Substitutions in a nanobody against a PCRF domain-containing protein

The target is a PCRF domain-containing protein from Alphaproteobacteria, possibly a single domain of it.

Target sequence: MSNFMHKLAEGLRAREQYLEDHSAHPVFENKDENAFALEYEALKDELRAFSDLVKKLADRGEAFDETFERKIESEHEQLSVRIEAWAKELEKK

Starting nanobody, numbered sequentially along the chain: QVQLQESGGGLVQAGGSLRLSCAASGRSISDYDMGWFRQAPGKEREFVATVTKIGGRTVYADFVKGRFTLSRDNAKNMVYLQMNSLKPEDTAVYYCGAVGPSGNIVFLESYEYWGQGTQVTVSS

Modelled complex:
Amino acid sequence: MSNFMHKLAEGLRAREQYLEDHSAHPVFENKDENAFALEYEALKDELRAFSDLVKKLADRGEAFDETFERKIESEHEQLSVRIEAWAKELEKK
Amino acid sequence: QVQLQESGGGLVQAGGSLRLSCAASGRSISDYDMGWFRQAPGKEREFVATVTKIGGRTVYADFVKGRFTLSRDNAKNMVYLQMNSLKPEDTAVYYCGAVGPSGNIVFLESYEYWGQGTQVTVSS
């Protein structure tokens, strides 16, 4: 397993935990349309989809070229920033 | 940079269907998460649905899930919202929007670009 794949898997697990750590916030008790809850579910789904893709690629044993690795890192970083922005706004509530 | 124009709104009977289109120009929508919001008179603009640029995954507000289908066609630079089983409560101006690179896809404040809106009116 490449060092790239190991670091990526660690990062995804950390983001999943970080997202889950916010799931008990009182804002989620609002029964009406709750943007924080909808975004939480969307972020969970995107993390899951990304993790599934990473697992499939690792299971196939395919080598990644540098261009593909940069693309994957970029998409992971964009998702990470989205999670952090969501959490920052949530913590103001 | 990206300009958005909605179309396909109109008057429809309850239980009917409409298909909204969002035509983009200036930039390719392949770089954007794309969404629909709606605004009824006297109410705040509210999230309806979005489709992600990565994987083409769709997210729907609970009130429309199962009745609306969102899709994107990057080659034509178009986003479509198929609206079935329409209810009078769906009456609103519907807006197409594009999310900035790291913005949240459900939050109104994350959308950098908007169309002018298309009116949907559902009569009982």

Nothing here is measured by experiment; all structures and binding effects are computed predictions.

1. The first mutant is p.Thr52Lys, in CDR2 of the binder, where the threonine only grazes target Glu46. With this substitution, the binder is predicted to bind less strongly. No reliable pose emerges. Lysine could in principle pair with the glutamate, so the result may reflect too little room for a long side chain. The starting design remains the parent sequence.

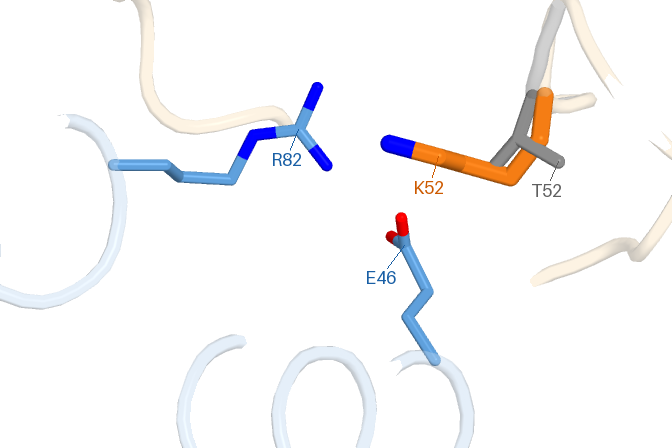
Binder p.Thr52Lys laid onto the parent's pose near target Glu46 and Arg82, with the old side chain gray, the new one orange and target residues blue. These views use one predicted model apiece and draw its polar contacts as dashes; the text goes by what most predictions agree on, which may be fewer bonds.

2. Mutant p.Asn104Ile + p.Ile105Val alters CDR3. Asn104 lies against target Glu39, while Ile105 contacts target Ala42 and hydrogen-bonds to Glu39 through its backbone. The predicted effect on binding is unfavorable, and the pair is dropped. The pose is uncertain, and neither substitution can be blamed individually.

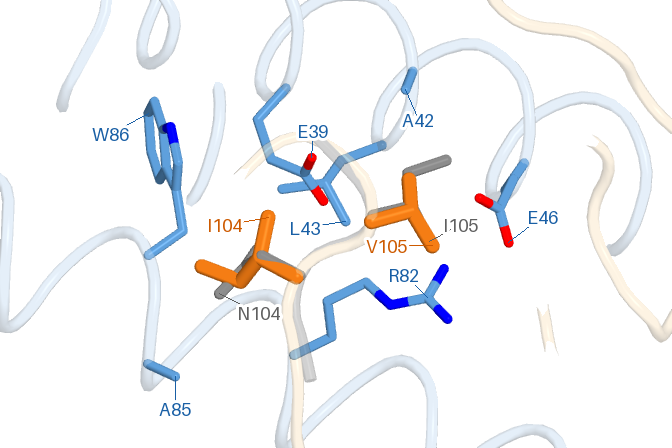
Mutant p.Asn104Ile + p.Ile105Val laid onto the parent's pose near target Glu39, Ala42, Arg82 and Trp86.

3. In p.Asn104Lys, a positive charge replaces the asparagine beside target Glu39. This seems to be unfavorable to predicted binding, so the parent sequence stands. No dependable pose results. An acidic neighbor does not guarantee a salt bridge, and target Arg82 is also nearby and may repel the lysine.

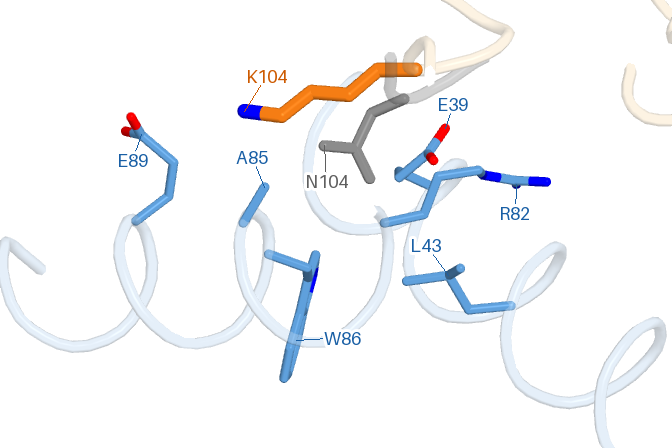
Substitution p.Asn104Lys with target Glu39, Arg82, Trp86 and Glu89.

4. Mutant p.Asn104Tyr puts an aromatic ring in place of the same small amide next to target Glu39. If edited this way, the binder is expected to bind more weakly, and the tyrosine is not kept. The model cannot place it with confidence; perhaps the ring is too large or rigid for the space.

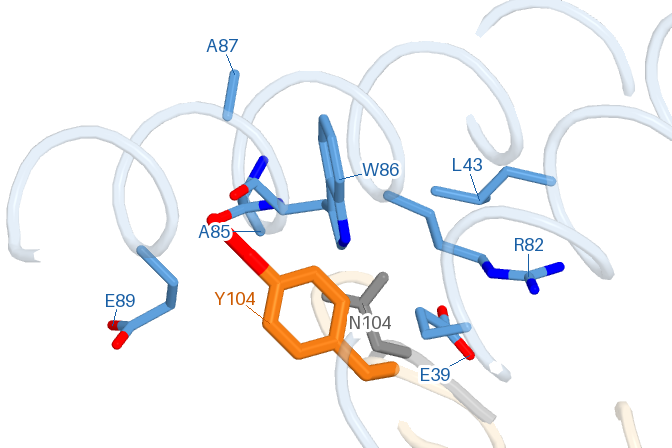
Substitution p.Asn104Tyr with target Glu39, Arg82, Ala85 and Trp86.

5. Phe107 of CDR3 rests on target Ala35 and Phe36, and p.Phe107Ala cuts it back to a methyl group. The computed effect on binding is unfavorable, so Phe107 stays. The mutant has no trustworthy pose, plausibly because alanine cannot cover this nonpolar patch.

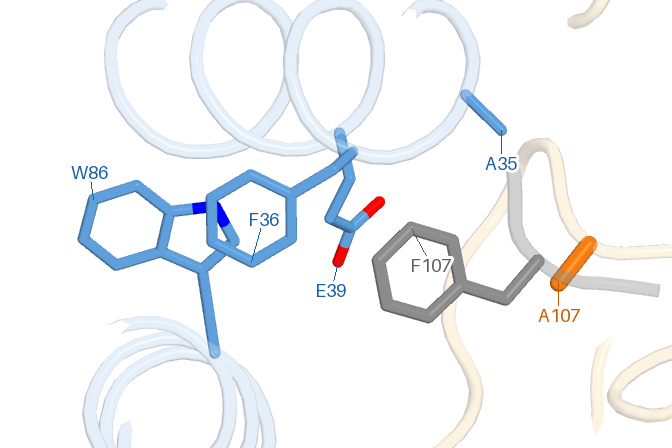
Substitution p.Phe107Ala with target Ala35, Phe36, Glu39 and Trp86.

6. Mutant p.Phe107Met offers target Ala35 and Phe36 a flexible hydrophobic chain instead of the ring. This appears to weaken predicted binding, and the parent sequence is retained. The pose is again unresolved. Together with the alanine result, this suggests that the flat aromatic shape matters beyond hydrophobicity alone.

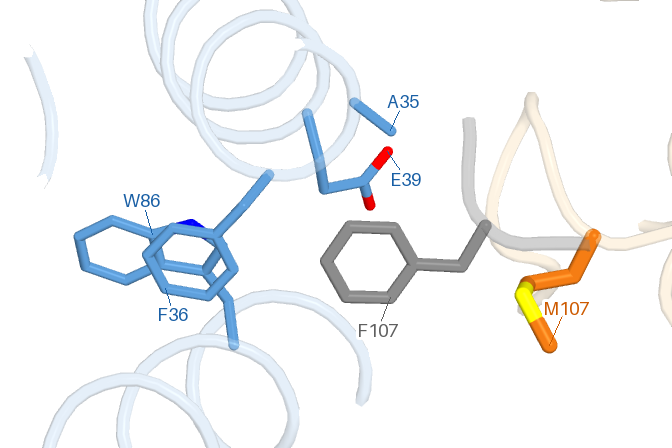
Substitution p.Phe107Met with target Ala35, Phe36, Glu39 and Trp86.

7. In p.Thr52Ser + p.Asn104Leu, the original residues make a glancing contact with target Glu46 and a closer one with Glu39, respectively. So edited, the binder is predicted to bind more strongly, and it becomes the parent sequence. Ser52 has no steady contact, whereas Leu104 packs against target Glu39, Arg82, Ala85 and Trp86. Three contacts disappear: the salt bridge from binder Asp33 to Arg82, the backbone hydrogen bond from Gly103 to Arg82, and the packing of Arg57 on target Asp45. Burying leucine among nonpolar groups could outweigh these losses, although the serine's share is not isolated.

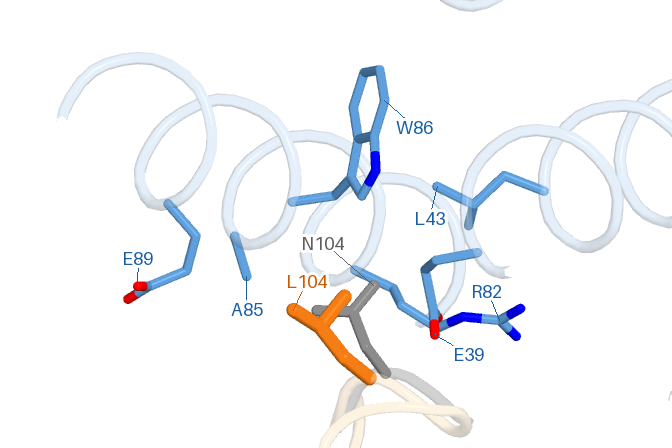
Substitution p.Asn104Leu with target Glu39, Arg82, Ala85 and Trp86.

8. Mutant p.Ile29Leu changes a CDR1 residue that has no consistent contact with the target. Its predicted effect on binding is essentially null, and it is not carried forward. Leu29 also stays clear of the target, which probably explains the indifference. Elsewhere, binder Lys53 loses its hydrogen bond to target Gln78, and binder Asp33 comes near the like-charged target Glu46.

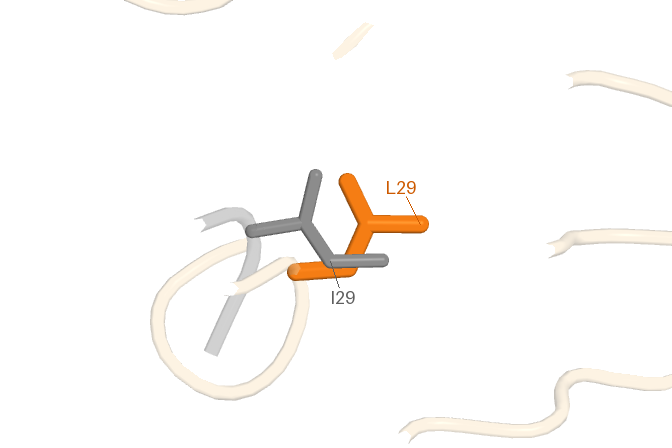
Substitution p.Ile29Leu, with no target residue close enough to be drawn.

9. Mutant p.Ile54Leu + p.Gly103Leu changes Ile54 of CDR2, which leans on target Glu75, and Gly103 of CDR3, which just brushes target Arg82. The pair seems strongly unfavorable to predicted binding and is discarded. No credible pose is found. A side chain at 103 may crowd the target helix or strain the loop, but the substitution at 54 could also contribute.

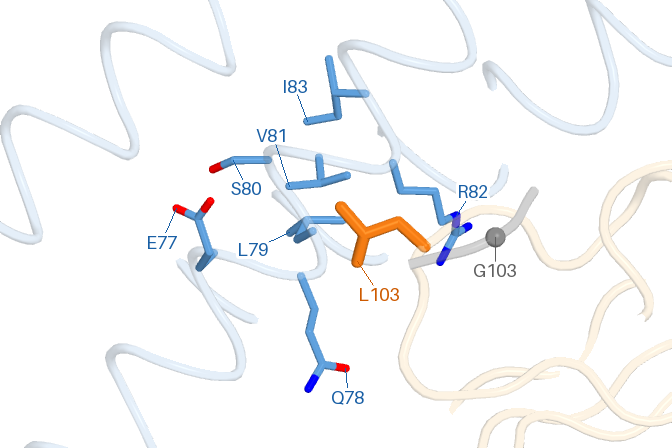
Substitution p.Gly103Leu laid onto the parent's pose near target Gln78, Val81 and Arg82.

10. In p.Ile54Thr + p.Leu104Glu, polar residues replace the isoleucine against target Glu75 and the leucine against Glu39, Arg82, Ala85 and Trp86. With both substitutions, the binder is expected to bind much less strongly, so the parent sequence holds. The pose is undetermined. A carboxylate buried next to Glu39 is a likely cost, though it cannot be separated from the threonine's effect.

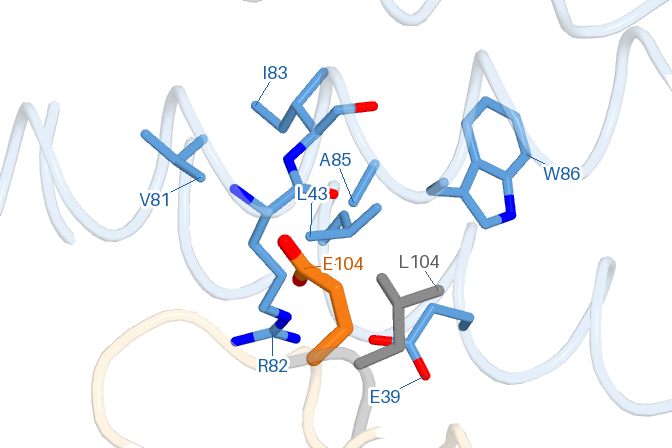
Substitution p.Leu104Glu laid onto the parent's pose near target Glu39, Arg82, Ala85 and Trp86.

11. Mutant p.Arg57Trp replaces a CDR2 arginine that only lightly touches target Glu46 and Ala49 in the parent sequence. The modelled effect on binding is unfavorable, and Arg57 is kept. The mutant does not settle into a reliable pose. Tryptophan adds a bulky ring and removes a positive charge near acidic target residues, and either might matter.

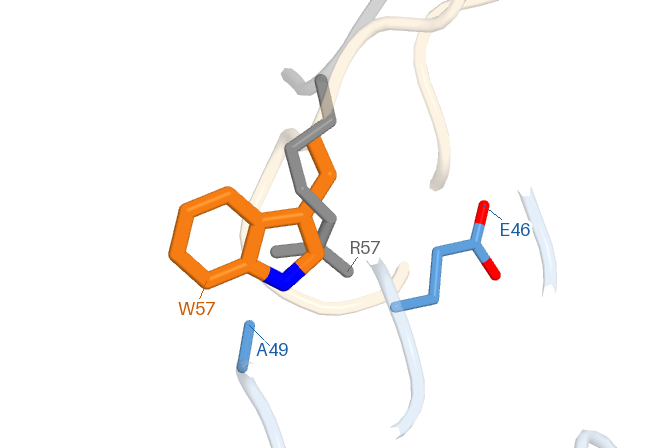
Substitution p.Arg57Trp with target Glu46 and Ala49.

12. In p.Arg57Ser, the same lightly engaged arginine near target Glu46 and Ala49 gives way to a small polar residue. This appears unfavorable to predicted binding and is set aside, again without a clear pose. Since large and small neutral replacements both fare worse, attraction to target Asp45 and Glu46 is the likelier explanation. Charge can act even where direct contact is sparse.

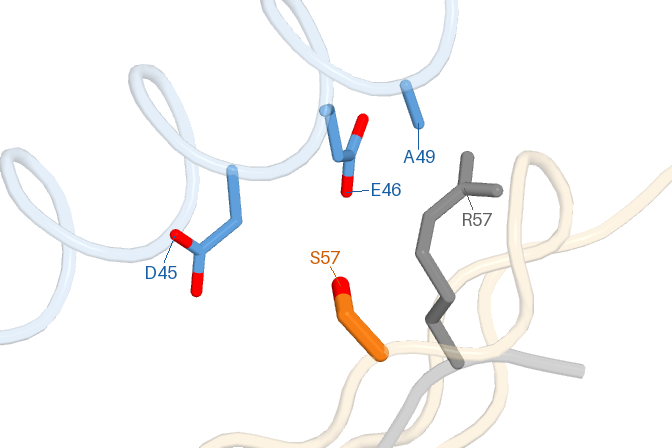
Substitution p.Arg57Ser with target Asp45, Glu46 and Ala49.

13. Mutant p.Ile105Leu moves the branch point of a CDR3 residue whose backbone hydrogen-bonds to target Glu39. If given this substitution, the binder is predicted to bind less strongly, so Ile105 remains. No firm pose is obtained. Leucine has the same backbone groups, so the parent's contact does not explain the loss; isoleucine's particular shape may support the loop.

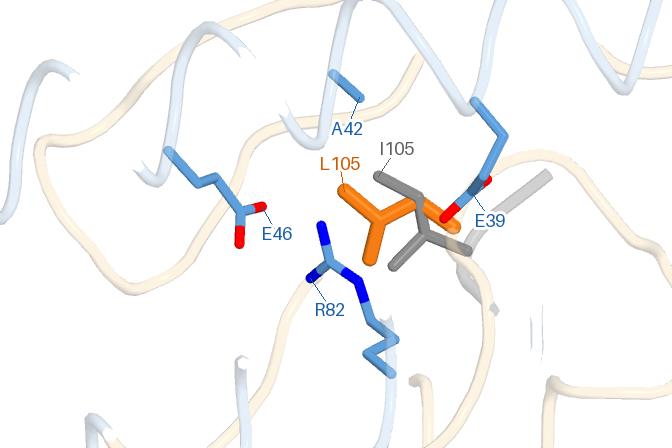
Substitution p.Ile105Leu with target Glu39, Ala42, Glu46 and Arg82.

14. Mutant p.Gly55Phe adds a ring at a CDR2 position with no steady target contact. The predicted effect on binding is strongly favorable, and this is the new parent sequence. Phe55 packs against target Ala49, Phe50 and Leu53, while binder Arg57 regains its packing and salt bridge with target Asp45. The ring probably buries a hydrophobic patch that glycine leaves unused, and it may steady the loop as well.

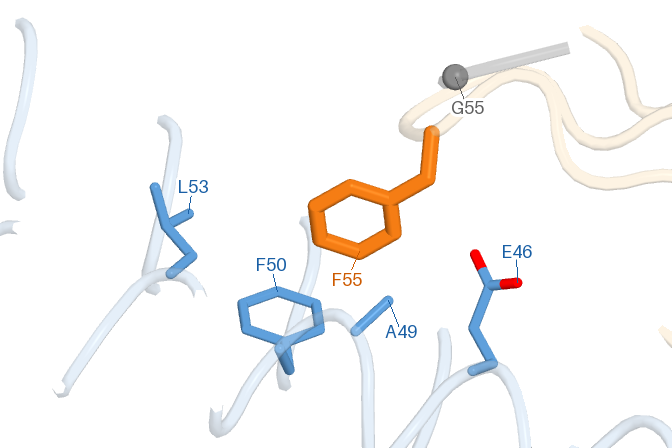
Substitution p.Gly55Phe with target Ala49, Phe50 and Leu53.

15. In p.Asp33Ala, the CDR1 aspartate being replaced now has only marginal contact with target Arg82. The substitution seems favorable to predicted binding and joins the parent sequence. Ala33 makes no steady contact, but binder Pro101 now rests on target Gln78. The likely benefit is the removal of a poorly paired negative charge facing a largely acidic surface.

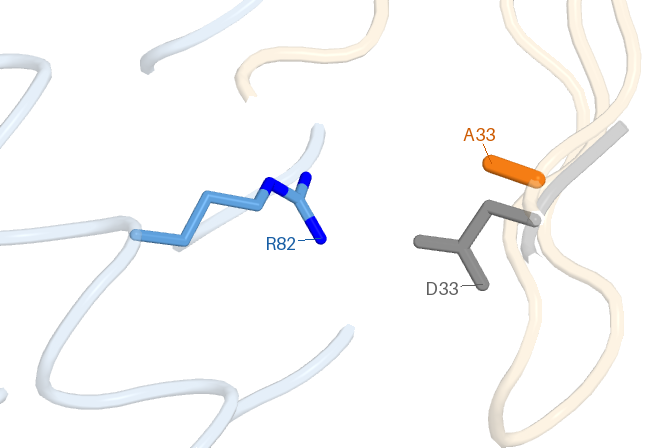
Substitution p.Asp33Ala with target Arg82.

16. Mutant p.Ile54Arg + p.Glu109Ser replaces the isoleucine against target Glu75 and a CDR3 glutamate with no lasting target contact. With this pair, the binder is expected to bind more strongly, and both substitutions are carried forward. Arg54 forms salt bridges with target Glu46 and Glu75, hydrogen-bonds to Gln78, and packs on Gln78 and Leu79, although it also approaches the positive Arg82. Ser109 stays out of contact. The arginine's network is an attractive explanation, but both changes make the binder more positive, and neither is tested alone.

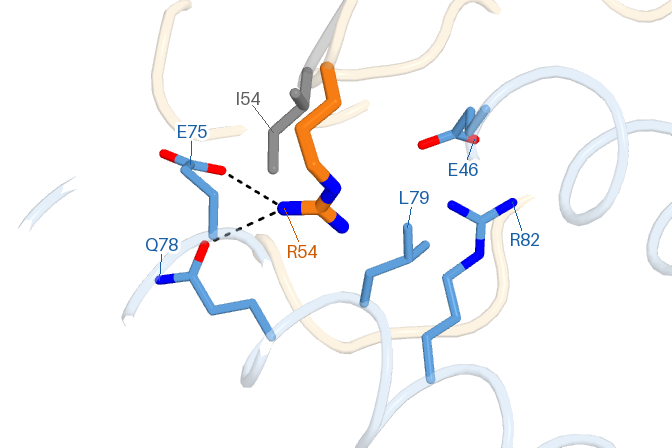
Substitution p.Ile54Arg with target Glu46, Glu75, Gln78, Leu79 and Arg82.

17. In p.Ser52Lys + p.Leu104Lys, lysines replace Ser52, which by now lies against target Glu46, and Leu104, which contacts Glu39, Arg82, Ala85 and Trp86. The computed effect on binding is strongly unfavorable, and the parent sequence is unchanged. There is no dependable pose. Each lysine also does worse singly in the starting design, suggesting that positive charge helps only where the side chain fits.

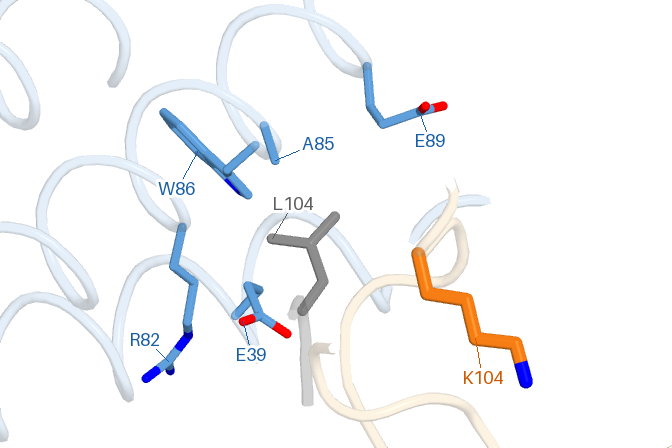
Substitution p.Leu104Lys laid onto the parent's pose near target Glu39, Arg82, Ala85 and Trp86.

18. Mutant p.Val59Met + p.Pro101Leu enlarges Val59 of CDR2, which sits on target Leu38 and Ala42, and Pro101 of CDR3, which sits on target Gln78. The pair appears unfavorable to predicted binding and is not adopted. Both new residues keep those contacts, and Met59 adds target Glu41. However, binder Arg54 loses its salt bridge to Glu46 and its packing on Leu79. Extra bulk or the loss of proline's rigidity may shift the binder enough to disturb that network.

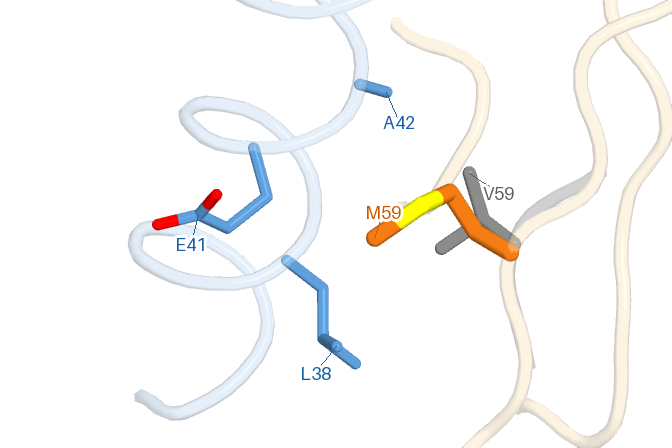
Substitution p.Val59Met with target Leu38, Glu41 and Ala42.

19. Mutant p.Leu104Val shortens by one carbon the side chain lying against target Glu39, Arg82, Ala85 and Trp86. If so edited, the binder is predicted to bind far less strongly, and Leu104 is retained. Val104 keeps the other contacts but no longer reaches Arg82. Binder Arg54 loses its salt bridge to target Glu46, and Phe107 trades contact with Glu39 for Glu89. This substitution isolates position 104 and suggests that leucine's length and branching help seat the whole interface.

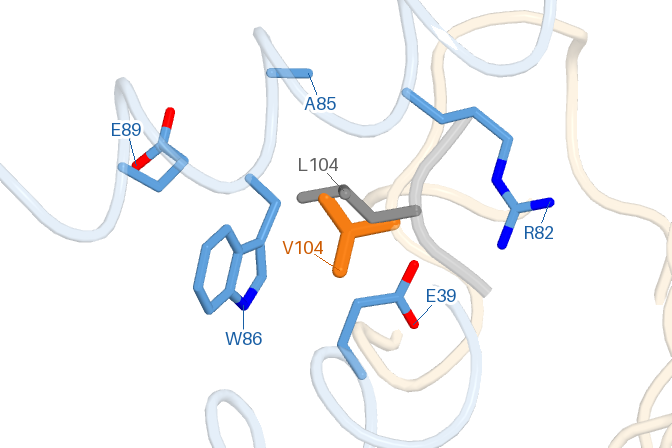
Substitution p.Leu104Val with target Glu39, Arg82, Ala85 and Trp86.

The best design overall is mutant 16, which differs from the start by p.Asp33Ala + p.Thr52Ser + p.Ile54Arg + p.Gly55Phe + p.Asn104Leu + p.Glu109Ser. It is predicted to bind far better than the starting nanobody, and its interface is modelled with confidence.

Final sequence: QVQLQESGGGLVQAGGSLRLSCAASGRSISDYAMGWFRQAPGKEREFVATVSKRFGRTVYADFVKGRFTLSRDNAKNMVYLQMNSLKPEDTAVYYCGAVGPSGLIVFLSSYEYWGQGTQVTVSS

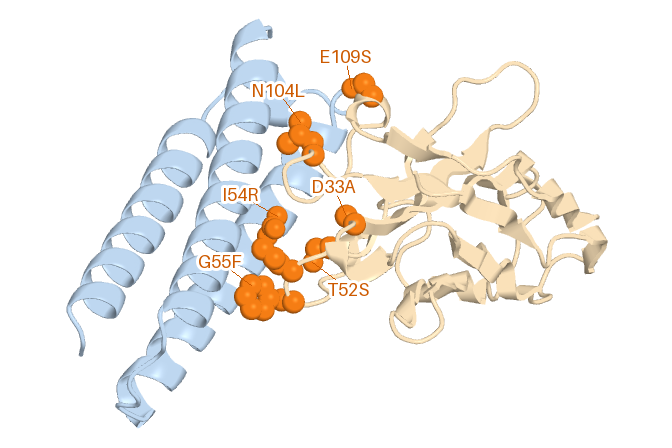
The whole final complex, with the target pale blue, the binder pale orange and side chains that differ from the start as orange spheres.

Against this helical target, the predictions favor three hydrophobic anchors on the binder: phenylalanine at 55 on target Ala49, Phe50 and Leu53; leucine at 104 against Glu39, Arg82, Ala85 and Trp86; and phenylalanine at 107 on Ala35 and Phe36. The binder's Ile105 and Val106 add backbone hydrogen bonds to target Glu39, and Phe47, Val59 and Val106 cover target Leu38.

They also favor long, positive side chains at particular CDR2 positions: Lys53 toward target Glu75 and Gln78, Arg54 between Glu46 and Glu75, and Arg57 toward Asp45. Small neutral residues suit binder positions 33 and 52. The predictions argue against lysine at 52, a charged, aromatic or shorter residue at 104, leucine at 105, and removing the charge at 57 or the ring at 107. Added bulk at 59, 101 and 103 is also suspect, though that evidence comes only from paired substitutions.